The site on the arginine transport ATP-binding protein ArtP posed a problem of mixed chemistry. It consisted mostly of loops, where prolines and aliphatic side chains lay among polar groups, so a binder had to cover nonpolar surface while compensating for any hydrogen bonds to water that it displaced. All structures and changes in binding described here were computed, not measured.

Target sequence: MTSLNGPTPIALQVTGLNKSFAGRTVLHGIDLHIAVGETVCLLGPSGAGKSTLLRCLNWLEVPDSGSIHIAGQRIGVSENGSRMSERHIAHIRTQTGMVFQNFALWPHLTVLQNVMEAPLHVQRRPKAEVRAEALELLAKVGLSDKADVYPATLSGGQKQRVGIARALASKPQLLLFDEPTSALDPERVSEVLAIMQSLSQAGMTMVVVTHELEFARRRANRIVFMDHGRIVETATPAAFFSAPQTQRAQEFLSHQRHPETAVQHV

Starting nanobody: EVQLVESGGGLVQPGGSLTLSCAASGFTVSDYVMAWYRQAPGKKRELVAFIMRSGNPVYMDSVKGRFTISRDNAKNSVYLQMNSLRAEDTAVYYCAAIRGRPNRPSWGQGTLVTVSS

Numbering ran sequentially along each chain, not by an antibody scheme, and residues belong to the nanobody unless labelled ArtP or target. Each design was made from, and compared with, the best so far, called the reference.

The first design carried R99K+R101I in CDR3. R99 had no stable partner, while R101 hydrogen-bonded to target N221 and the backbone of target R219. The pair was predicted to boost binding and became the reference. K99 grazed target Q201 and G203, and I101 lay against target E38 and N221, bonding to the latter through its backbone. Neither replacement could be credited separately.

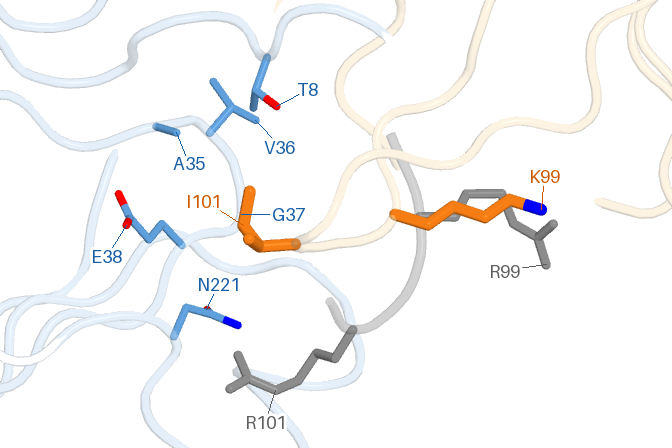
R99K+R101I near target E38 and N221, with the old binder laid onto the new pose, old side chains gray, new ones orange and target residues blue. Only one of the repeated predictions is pictured each time, with dashes for its possible hydrogen bonds; the discussion ignores those that don't recur across predictions.

N56I+I101S altered a CDR2 asparagine bonded to the backbone of target A71, and the isoleucine against target E38 and N221. This design ranked lower. I56 touched target Q73 and Q95, and S101 hydrogen-bonded to target N221. The lost bond at 56, the lost packing at 101, or both may have been responsible.

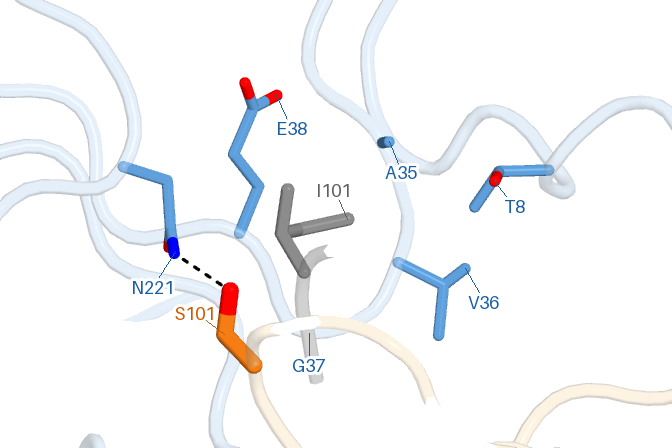
I101S beside target E38 and N221.

R53Y replaced a CDR2 arginine that bonded to the backbone of target A202 and G203 and rested on target M204. It was predicted to diminish binding. Y53 only brushed target Q173 and G203, and I98 lost contact with target V36. The rigid ring probably could not reproduce the hydrogen bonds of the long, flexible arginine.

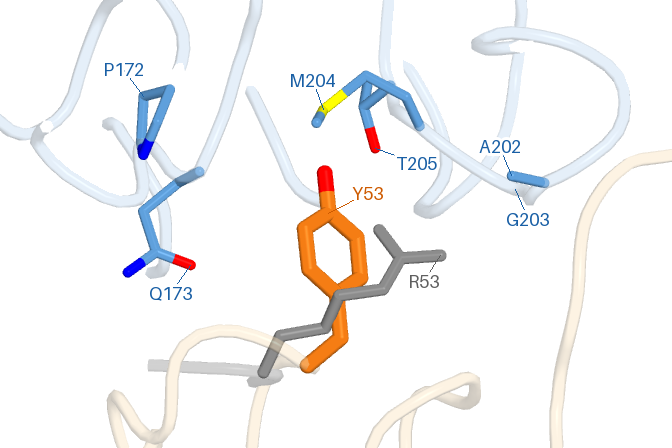
R53Y with target Q173, A202, G203 and M204.

In CDR2, F50N exchanged the aromatic ring lying against target P9 for a small amide. The design ranked below the reference. N50 still contacted target P9, suggesting that the kind of contact mattered: an aromatic face offers a proline ring a broad nonpolar partner.

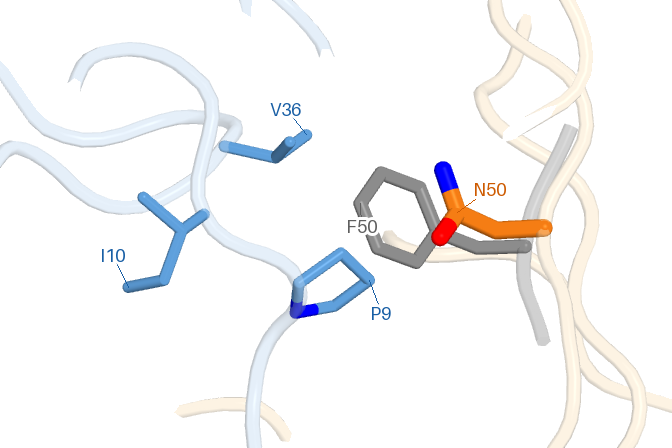
F50N near target P9, I10 and V36.

Y32V+I98Y changed a CDR1 tyrosine that skimmed target A202 and a CDR3 isoleucine seated on target P9 and V36. The combination was predicted to be severely damaging. The nanobody could not be placed reliably, so contacts offered no explanation, although crowding by the larger residue at 98 was one possibility.

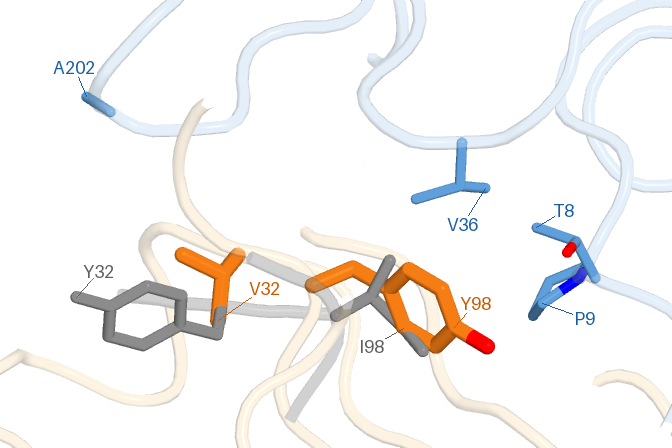
Y32V+I98Y with target P9, V36 and A202.

N56T shortened the side chain that hydrogen-bonded to the backbone of target A71. This replacement was predicted to be advantageous and was carried forward. T56 bonded to target Q173 instead, and its hydroxyl plausibly paired better with that residue than the asparagine had with its former partner.

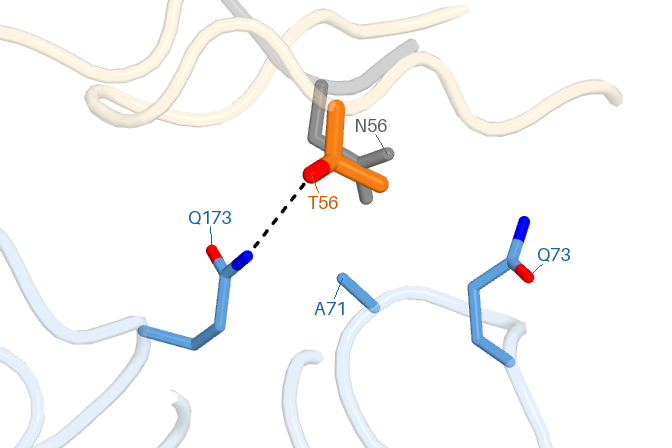
N56T among target A71, Q73 and Q173.

P105H replaced a CDR3 proline that had no persistent contact with ArtP. The design ranked far lower. H105 made only glancing contact with target T8, while I101 lost its packing against target N221, and both N103 and W107 lost contacts with target G6. In this loop sequence, the proline may have held its neighbours in position.

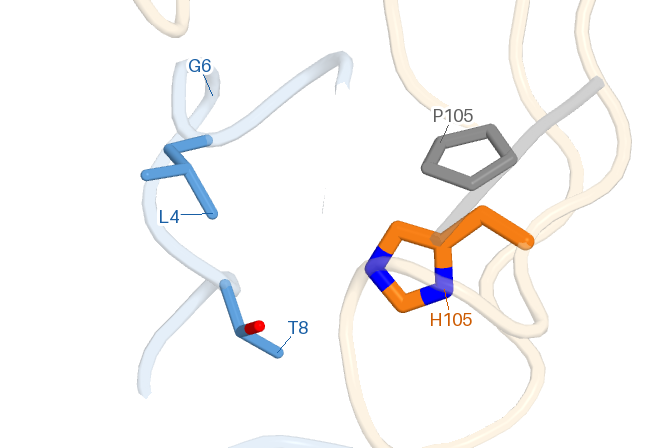
P105H near target L4, G6 and T8.

The next design combined S54T+P102G+R104E+P105H. S54 had hydrogen-bonded to target Q173 and R104 to target N5, whereas neither proline had a steady partner. It ranked higher, and all four replacements entered the reference. T54 kept the bond to target Q173 and added packing, H105 settled against target L4, E104 grazed target M1, and G102 made no lasting contact. I98 parted from target V36, and N103 and W107 lost hydrogen bonds to the target backbone. No single replacement could claim the gain, but the contrast with P105H alone suggested that the accompanying changes let the loop accommodate histidine.

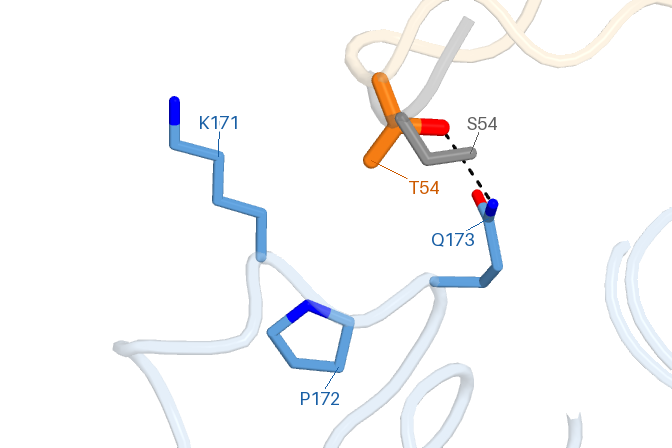
S54T beside target K171, P172 and Q173.

M52S truncated the CDR2 methionine that spanned target V36, A71 and Q173. Binding was predicted to diminish sharply, and no dependable pose emerged. Serine was probably too short and polar to fill the space among those residues.

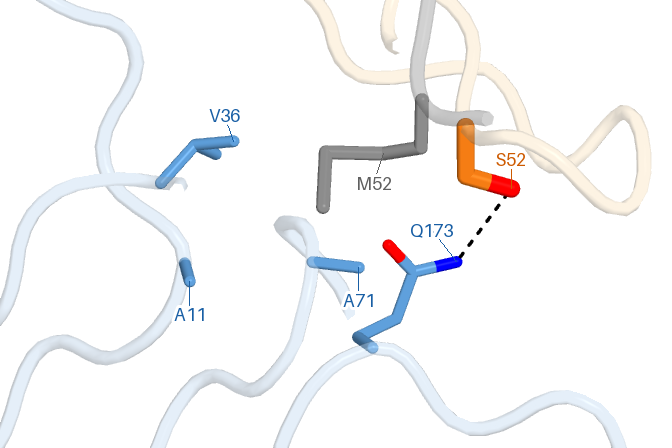
M52S with target V36, A71 and Q173.

F50I+E104N altered the ring on target P9 and the glutamate that lightly touched target M1. This pair ranked far below the reference. The nanobody adopted a different pose, with I50 against target L135 and N104 lacking a stable partner. Removing the aromatic contact may have unseated it, though the two effects were not separated.

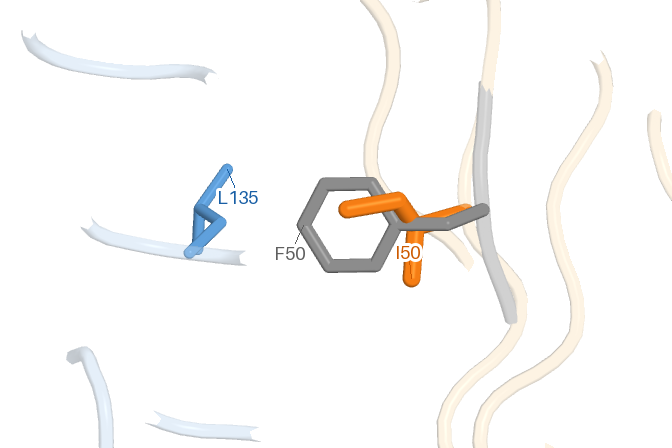
F50I and target L135, with the old binder laid onto the new pose.

M52L+T54S+I101R+H105Y changed four contacting residues: M52 on target V36, A71 and Q173, T54 on target Q173, I101 on target E38 and N221, and H105 on target L4. Together they were predicted to be highly damaging. The pose was too uncertain to interpret, but branched leucine may have been a poor substitute for methionine.

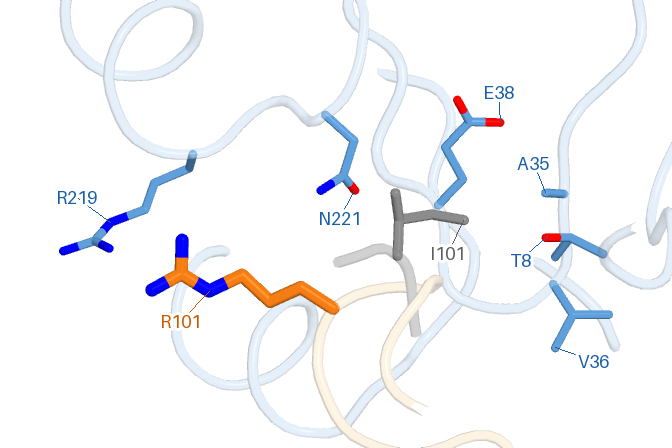
I101R near target E38, R219 and N221, with the variant laid onto the earlier design's pose.

F50L put an aliphatic side chain in place of the ring that met target P9. It ranked lower. The pose again differed, with L50 just reaching target L135. Alongside the asparagine and isoleucine designs, this suggested that position 50 depended on the flat shape of phenylalanine as well as its hydrophobicity.

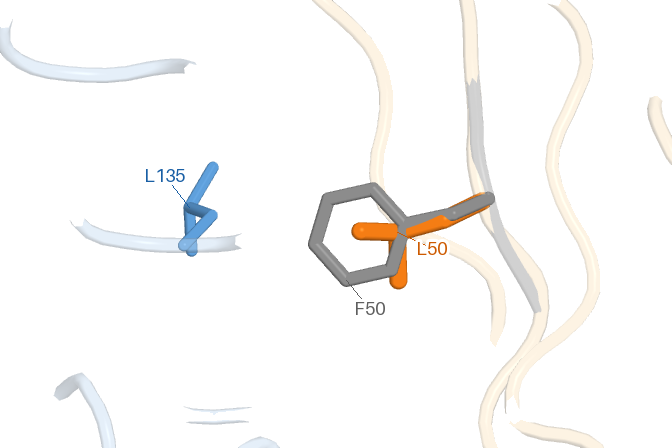
F50L and target L135, with the old binder superposed on the new pose.

In P57W+V58M+I101L+E104T, the original P57 had grazed target A71 and V58 had packed against it, while I101 had met target E38 and N221, and E104 had brushed target M1. The set was predicted to diminish binding greatly. Without a trustworthy pose the cause remained open, although added bulk near target A71 could have contributed.

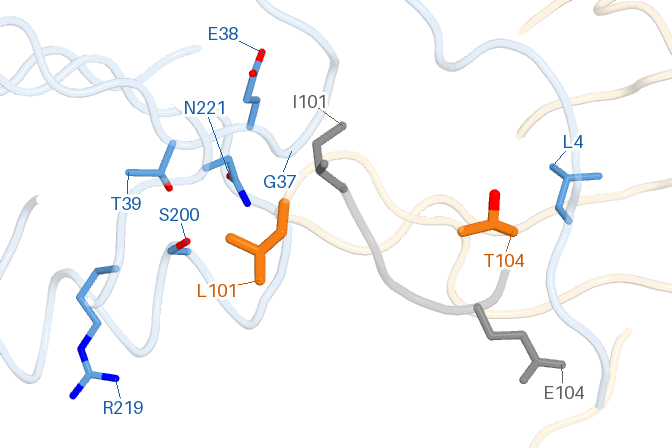
I101L+E104T with target L4, E38 and N221.

M52I+A96G replaced the methionine bridging target V36, A71 and Q173, and a CDR3 alanine with no steady target contact. The design ranked much lower and could not be positioned with confidence. Isoleucine may have lacked the reach and flexibility of methionine, or glycine may have loosened the base of CDR3.

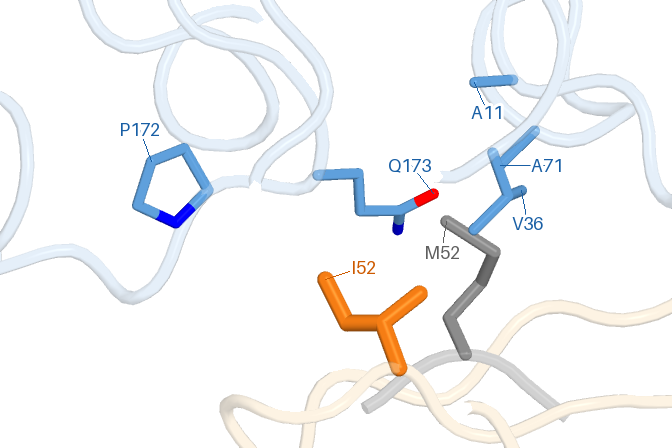
M52I among target V36, A71 and Q173.

M52N+I98A+N103Q+H105S changed the same methionine, along with I98 on target L4 and P9, H105 on target L4, and N103, which had no regular partner. These replacements were predicted to be strongly damaging. No reliable arrangement was obtained, possibly because three packing side chains became smaller or more polar at once.

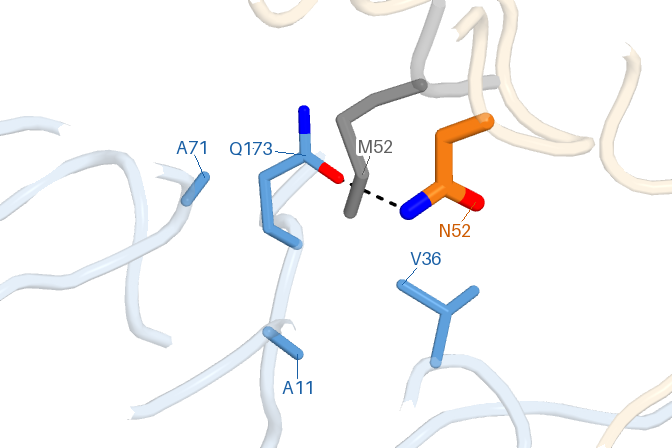
M52N near target A11, V36, A71 and Q173.

I101R restored the starting arginine where isoleucine lay against target E38 and N221. It was predicted to be tolerated, ranking about level with the reference, which kept I101. R101 hydrogen-bonded to the backbone of target R219, apparently offsetting the lost packing. The earlier gain from R99K+R101I therefore could not be assumed to come from isoleucine.

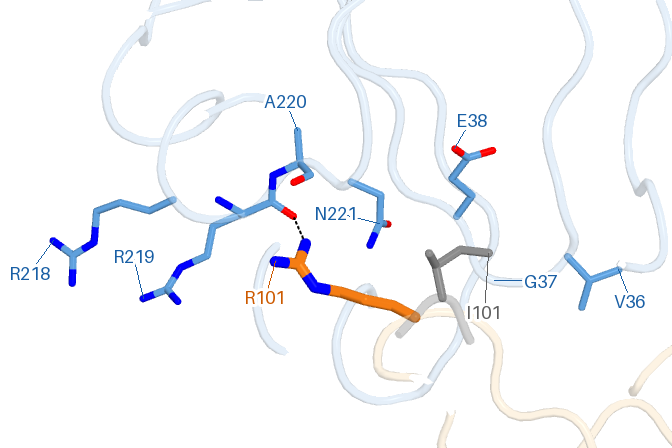
I101R beside target E38, R219 and N221.

F50W+M52S+I98Y+I101H altered F50 on target P9, M52 on target V36, A71 and Q173, I98 on target L4 and P9, and I101 on target E38 and N221. The design ranked far lower. In a shifted pose, W50 covered target P9, V36 and A71, S52 bonded to target Q173, and Y98 met target T8 and P9. H101 touched target N221 and formed a backbone-to-backbone bond with target G37. W107 regained its bond to the backbone of target L4, but T54 and H105 lost their packing. The new contacts did not explain the decline, which was nevertheless consistent with that of M52S alone.

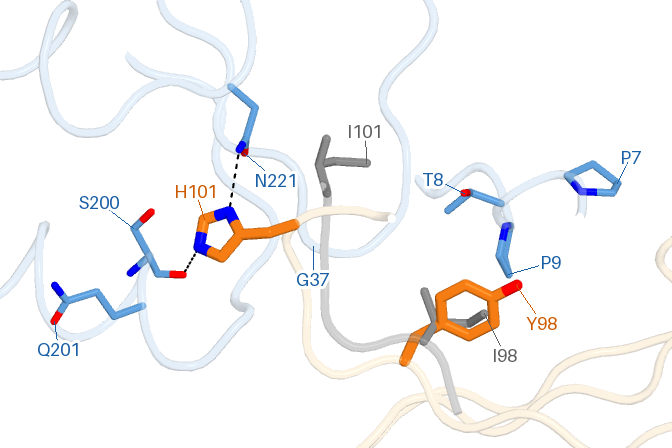
I98Y+I101H with target T8, P9, G37 and N221.

The best design overall carried S54T+N56T+R99K+R101I+P102G+R104E+P105H. It ranked far higher than the starting nanobody, and its interface was predicted with moderate confidence.

Final sequence: EVQLVESGGGLVQPGGSLTLSCAASGFTVSDYVMAWYRQAPGKKRELVAFIMRTGTPVYMDSVKGRFTISRDNAKNSVYLQMNSLRAEDTAVYYCAAIKGIGNEHSWGQGTLVTVSS

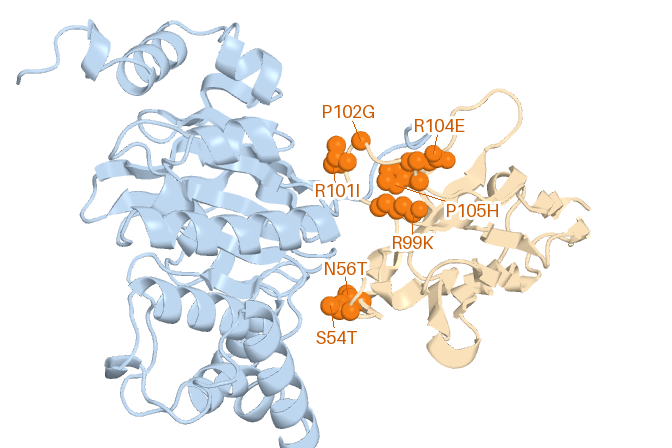
The final complex, with ArtP pale blue, the nanobody pale orange and side chains that differ from the start as orange spheres.

Taken together, the predictions favored a nonpolar centre with small polar residues at its edge. Phenylalanine at 50 covered target P9, supported by L47 and I98, and flexible, unbranched methionine at 52 spanned target V36, A71 and Q173, flanked by V33 and V58. Threonines at 54 and 56 hydrogen-bonded to target Q173, although only the benefit of T56 was isolated. Y37, I98, H105 and W107 gathered around target L4, with Y37 also bonding to the backbone of target P7. Position 101 accepted either isoleucine or arginine, and arginine was preferred to tyrosine at 53, though it was not among the final contacts.

The predictions argued against aliphatic or small polar residues at 50, and against serine at 52. Every other design that replaced M52 or I98 also ranked far lower, although always with additional replacements. Histidine at 105 was favored only in company with T54, G102 and E104, so the predictions supported keeping that set together.